Researcher: The target is the polyketide cyclase/dehydrase and lipid transport protein from Leptospira.

Target sequence: MLTTTIAFTVPSPLAKAFNYVSDLENLPEWDSYILECKRVPGTNKYELKVGIGFWKLTSCYNLEEERYPTRIVITKENRFLQLRDTYSFYPDPKGTDTDTKIVFTNRFRLKRLGCLLNVWAYRKIRNQICKDMRSLQETLSQGKTIRSRSFQVIKS

Starting minibinder: DRALEYLKELERFFVLAVRKGNPEIADFFLASAIYVASKADDGADFEEAKKKVNPKAKELARELKASN

Computed backbone of the complex, before any changes:
Amino acid sequence: MLTTTIAFTVPSPLAKAFNYVSDLENLPEWDSYILECKRVPGTNKYELKVGIGFWKLTSCYNLEEERYPTRIVITKENRFLQLRDTYSFYPDPKGTDTDTKIVFTNRFRLKRLGCLLNVWAYRKIRNQICKDMRSLQETLSQGKTIRSRSFQVIKS
Amino acid sequence: DRALEYLKELERFFVLAVRKGNPEIADFFLASAIYVASKADDGADFEEAKKKVNPKAKELARELKASN
């Protein structure tokens, strides 16, 4: 099992940041792997078109928890894969309601395939998650200046 | 379990590619293993994914074994 935790701040109010991220149909705007994302009507499920290297595939995410305005949990599970993405949203502790701190945790497991998730694979996946979280930070910033030291990878 | 057996084969070539310091081939086997694993709940979906992956996987496996 691989765990990657990233903390970052955005110059966006809490409710605005939460509402953008919780609308999973926005994923193609900032996530480099997601080409399309559509909500299955009347459900908390989302159908995705994903690009992984040469491979294009259809996948499905479950919006397992949506706790306005503080927490989003997204899951996918099958025979061989477990994925859990958690977004936690906080007011910026420096005291303005114009800024939000986001803590993102990705948990990824390949069942019975433990040699696929070695140190080399971990580094690749972590680097890609970092790129995607910087993309989210930039998207939520909407051209405003991003402060230095506003992005941190927390080692697990 | 045909899906598990094939995924184990992809895993073995991924490990070999990493050991031989070939990041492009390692990327292929990692991405292909994730792709096949994502399709493995249904036997027909697994077989379709394997048909797409296997020709390139065999080519790269031969290339990897030939590198010393």
């Amino acid at each position: 099992m691989l765990t990657t935790t990233i903390a970052f701040t955005v110059p966006s109010p809490l409710a605005k940041a939460f509402n953008y991220v919780s609308d999973l149909e926005n994923l193609p705007e900032w996530d480099s792997y997601i080409l399309e994302c559509k909500r299955v009507p009347g459900t908390n499920k989302y159908e995705l078109k994903v690009g992984i290297g040469f491979w294009k595939l259809t996948s499905c995410y479950n919006l397992e928890e949506e706790r306005y305005p503080t927490r989003i949990v997204i899951t996918k599970e099958n025979r061989f894969l477990q994925l859990r993405d958690t977004y936690s949203f906080y007011p910026d502790p420096k005291g303005t309601d114009t800024d939000t701190k986001i803590v993102f945790t990705n948990r990824f497991r390949l069942k019975r395939l433990g040699c696929l998730l070695n140190v080399w694979a971990y580094r690749k996946i972590r680097n890609q998650i970092c790129k995607d979280m910087r993309s989210l930070q930039e998207t939520l910033s909407q051209g405003k200046t991003i402060r230095s030291r506003s992005f941190q990878v927390i080692k697990s | 379990d045909r899906a598990l057996e094939y995924l184990k084969e992809l895993e073995r070539f991924f490990v070999l590619a990493v050991r031989k310091g070939n990041p492009e081939i390692a990327d292929f086997f990692l991405a292909s293993a994730i792709y096949v694993a994502s399709k493995a709940d249904d036997g027909a979906d697994f077989e379709e994914a394997k048909k797409k992956v296997n020709p390139k996987a065999k080519e790269l496996a031969r290339e990897l074994k030939a590198s010393n």

All structures and outcomes here are computed predictions, with nothing measured experimentally.

What do the binder mutations D1S and L7Y do together?

Modeller: Predicted binding is far weaker, with no reliable placement for this candidate. Originally, D1 forms a salt bridge with target R79, and L7 nestles against target F80 and L113. Losing the charge or crowding that hydrophobic patch could be responsible.

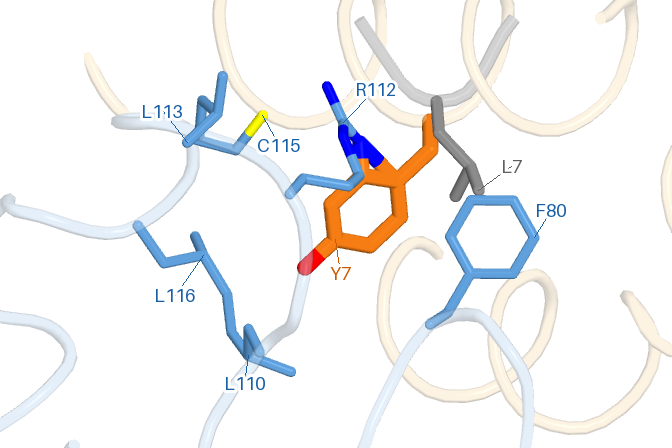
L7Y near target F80 and L113, with the old side chain gray, the new one orange and target residues blue. Each close-up shows one of several predicted models, with close polar atoms joined by dashes; some don't hold up in repeat predictions, and the text doesn't count them.

Researcher: What about L4Y with E11Y, both in helix 1?

Modeller: Computed binding goes down sharply. Y4 keeps leucine's neighbours, target F80 and R112, and adds contacts. Y11 touches target L116 and L117 but gives up glutamate's hydrogen bonds to the target backbone from G114 to L116. Neither mutation can be blamed alone.

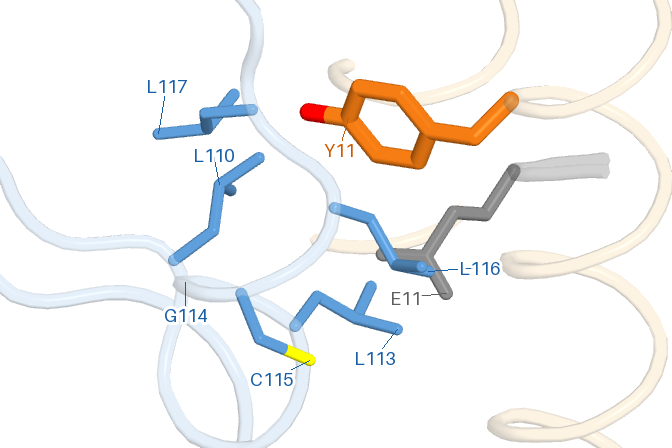
E11Y beside target G114, C115, L116 and L117.

Researcher: And E11M with A26Y?

Modeller: The predicted effect is strongly negative. Methionine cannot replace E11's hydrogen bonds, and tyrosine adds bulk where A26, in helix 2, meets target W120. The candidate's position is too uncertain to identify new contacts.

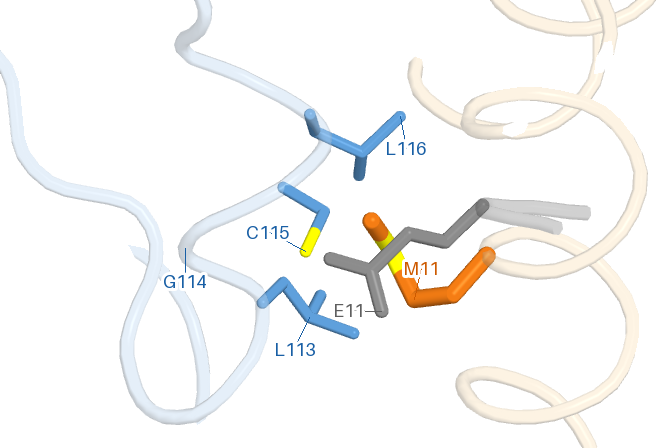
E11M overlaid on the earlier design's pose, near target L113 through L116.

Researcher: How does E11A fare alone?

Modeller: Predicted affinity rises greatly, and this becomes the working design. Alanine loses the backbone hydrogen bonds and only grazes target L113 and L117. However, binder F14, V18 and P23 gain contacts with target L117, L116 and W120, respectively. A small side chain may let these hydrophobic surfaces settle together.

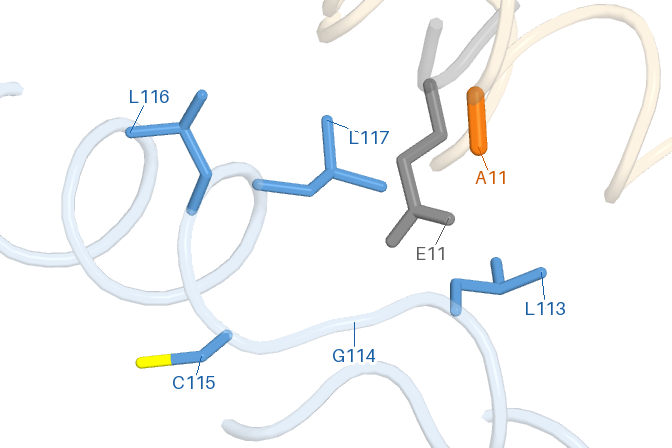
E11A beside target L113, G114 and L117.

Researcher: What does P23E do in helix 2?

Modeller: It is predicted to impair binding severely. Glutamate still touches target W120, as proline does, but binder F14 and L30 lose target L117, and binder V18 loses target L116. Proline's rigid, nonpolar ring may help keep that patch aligned.

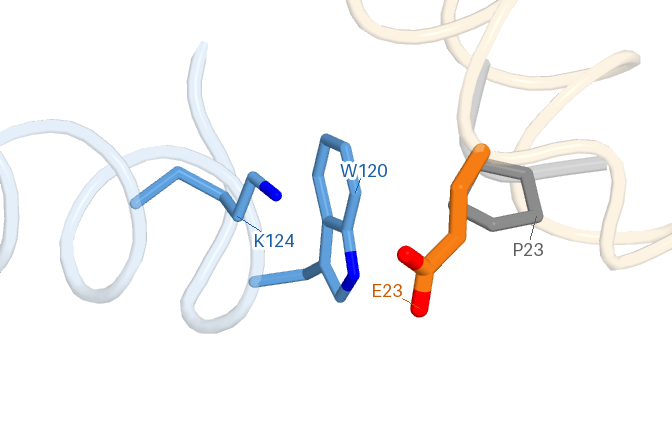
P23E near target W120 and K124, with the old binder overlaid on the new pose.

Researcher: And K58E in helix 3?

Modeller: Computed binding is essentially unchanged, so K58 stays. Neither side chain has a lasting contact with the target, which probably explains why reversing the charge is tolerated.

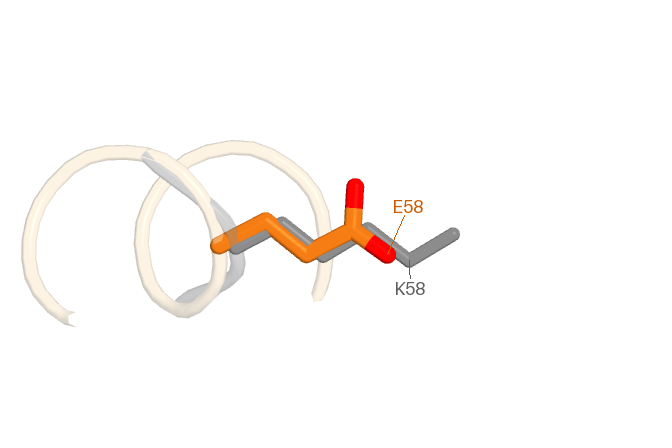
K58E, with no target residue near enough to draw.

Researcher: What happens with F14N and A37Q?

Modeller: Predicted affinity falls steeply. F14 spans target L116, L117 and W120, whereas the smaller, polar asparagine reaches only W120. In helix 2, Q37 trades alanine's contacts with target N78 and L81 for hydrogen bonds to the target backbone at F80 and L113. The binder shifts, perhaps from losing an aromatic anchor, enlarging a snug residue, or both.

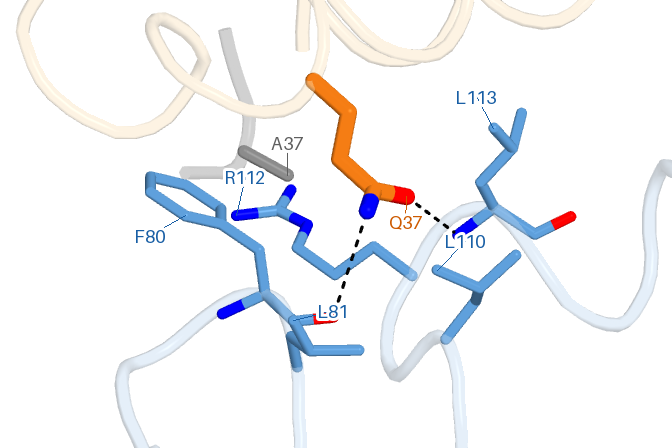
A37Q among target F80, L81 and L113.

Researcher: What about K39Q, late in helix 2?

Modeller: The predicted effect is neutral, and the working design keeps lysine. K39 hydrogen-bonds to the backbone and side chain of target T58. Glutamine retains only the backbone bond, suggesting that the charge and the side-chain bond matter little.

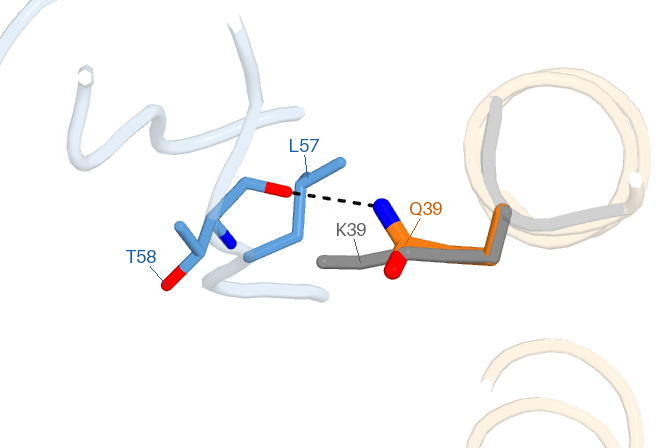
K39Q beside target L57 and T58.

Researcher: And L30F with K39E?

Modeller: Predicted binding is much weaker. In helix 2, F30 keeps leucine's contacts with target L117, W120 and A121 and adds K124, while E39 holds only the backbone of target T58. Binder P23 loses target W120. Since glutamine tolerates the same loss at T58, the larger ring or the negative charge is a likelier cause.

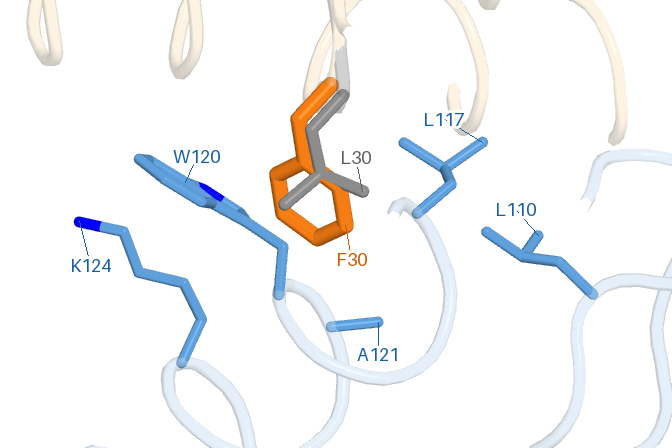
L30F among target L117, W120, A121 and K124.

Researcher: How does A11N compare with the working design?

Modeller: Computed binding goes down a long way. Asparagine meets target L116 instead of brushing L113 and L117, while binder V18, P23 and L30 lose target L116, W120 and L117, respectively. Its polar amide may unsettle the surrounding hydrophobic fit.

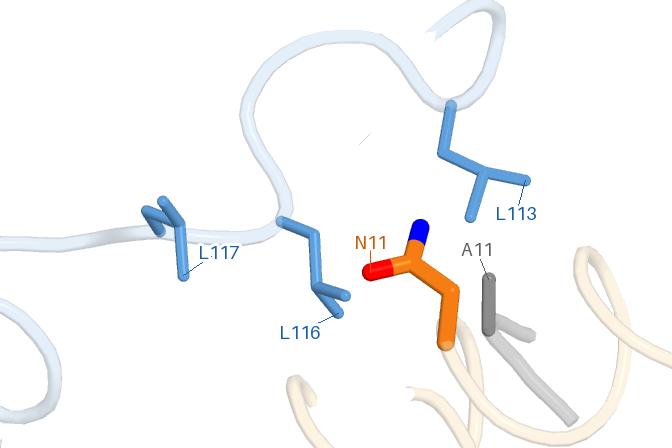
A11N near target L113, L116 and L117.

Researcher: What do A11E and Y35L do together?

Modeller: They are predicted to improve binding, and both enter the working design. The restored glutamate lies against target L113 and L117 and hydrogen-bonds to the G114 backbone, while binder K8 regains its bond to the backbone of target R112. In helix 2, L35 touches target W55 and L57, just as tyrosine does. Leucine may fit there more comfortably, though the contacts do not show why.

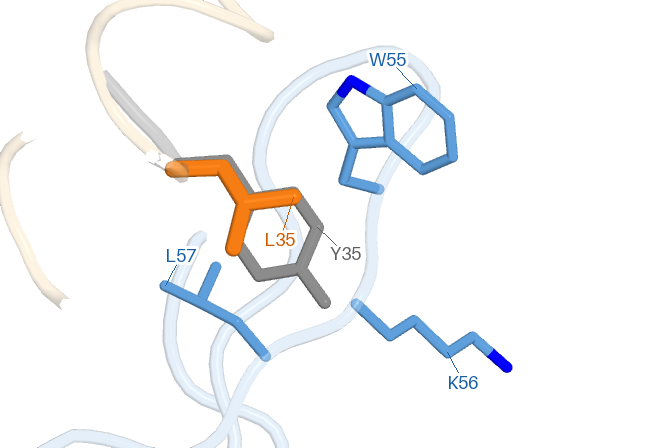
Y35L beside target W55, K56 and L57.

Researcher: What about F14M with K39N?

Modeller: The predicted effect is large and negative. M14 keeps phenylalanine's partners, target L116, L117 and W120, but lacks its flat ring. The short N39 loses the hydrogen bonds to target T58, including the backbone bond that glutamine preserves. Either change could account for the drop.

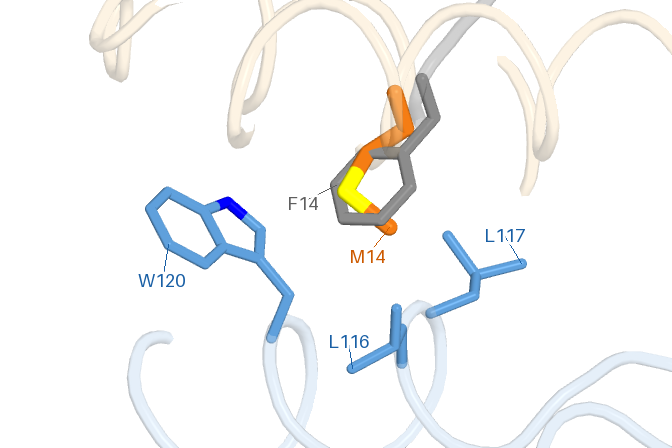
F14M against target L116, L117 and W120.

Researcher: And E11W?

Modeller: Predicted affinity falls sharply. Tryptophan reaches target L110, C115 and L117 but loses the G114 backbone bond, and binder K8 lets go of target R112 and L113. Alanine fares well without that G114 bond, so bulk seems the likelier problem.

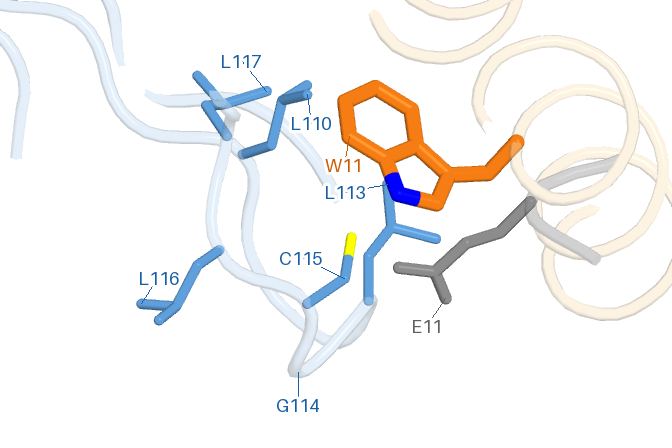
E11W among target L110, G114, C115 and L117.

Researcher: How does a candidate with A3M and D41Q fare?

Modeller: Predicted binding stays about level, and neither mutation is kept. In helix 1, M3 touches target F80 as alanine does. In the loop after helix 2, Q41 stays against target N78 but loses aspartate's salt bridge and backbone bond to target R79. Those links may be dispensable, unless methionine compensates.

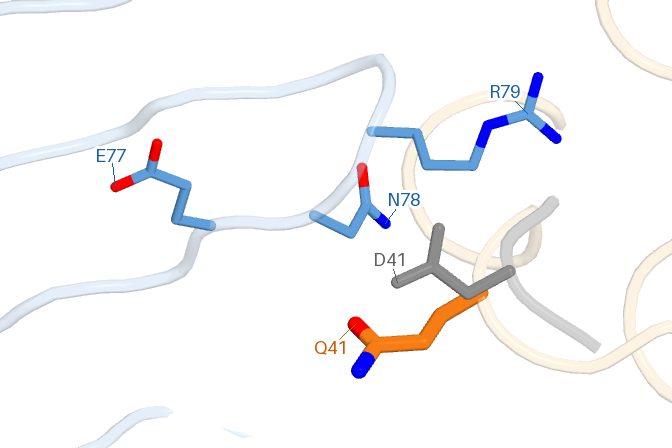
D41Q near target E77, N78 and R79.

Researcher: What does A40R do at the end of helix 2?

Modeller: Computed binding goes down steeply. Alanine rests against target F80, whereas arginine forms a salt bridge with target E47. Nearby bonds rearrange, with binder S38 losing target N78 and binder K39 losing the backbone of target T58. The new charge pair apparently cannot repay that disruption.

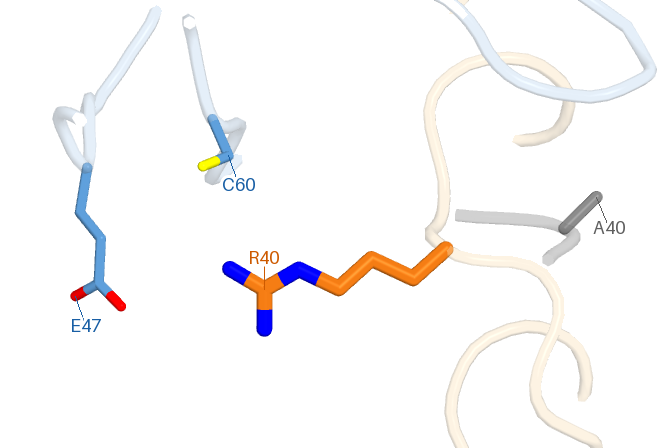
A40R near target E47 and C60, with the old binder overlaid on the new pose.

Researcher: And F28H, in the same helix?

Modeller: Predicted binding is far weaker. Phenylalanine sits against target F54 and W55, while histidine only skims W55. This aromatic patch seems to need a larger, more hydrophobic partner.

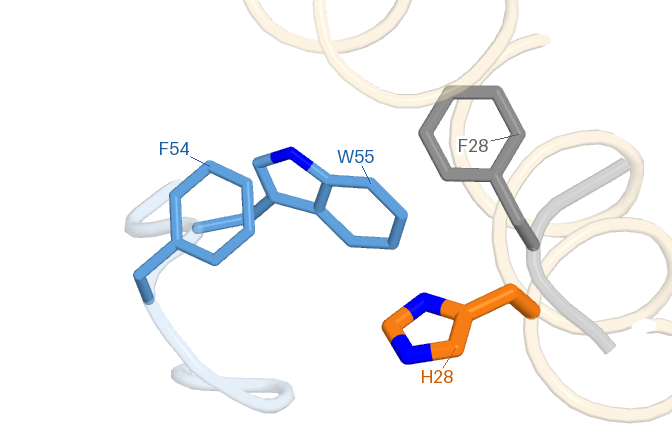
F28H beside target F54 and W55.

Researcher: Which design comes out best overall?

Modeller: The working design from A11E and Y35L: DRALEYLKELERFFVLAVRKGNPEIADFFLASAILVASKADDGADFEEAKKKVNPKAKELARELKASN

Because A11E reverses E11A, it differs from the start only by Y35L, so that mutation accounts for its far stronger predicted binding relative to the starting design. Alanine at 11 together with leucine at 35 remains untested.

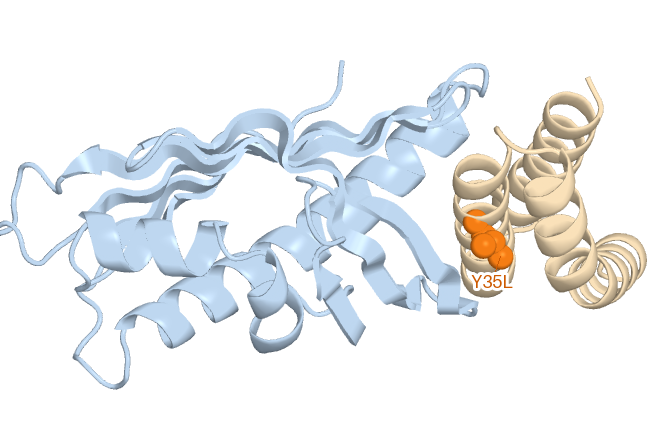
The final complex, with the target pale blue, the binder pale orange and the Y35L side chain as orange spheres.

Researcher: What does this target want from a binder?

Modeller: The predictions favor a closely fitting hydrophobic face across helices 1 and 2. Around target F54, W55 and L57, they prefer phenylalanine at binder position 28 and leucine over tyrosine at 35. Against target L116, L117 and W120, they favor keeping binder F14, P23 and L30, although only P23 is examined alone. Near target F80, they favor a small alanine at 40 and, less certainly, binder L7 and A37.

Polar contacts border that face. At binder position 11, alanine is favored alongside Y35, while glutamate, bonding to the target backbone, is compatible with L35. At 39, lysine or glutamine can reach the backbone of target T58.

The predictions argue against tryptophan or asparagine at 11, histidine at 28, glutamate at 23 and arginine at 40. Even a new salt bridge appears to be a poor trade when it disturbs the existing fit.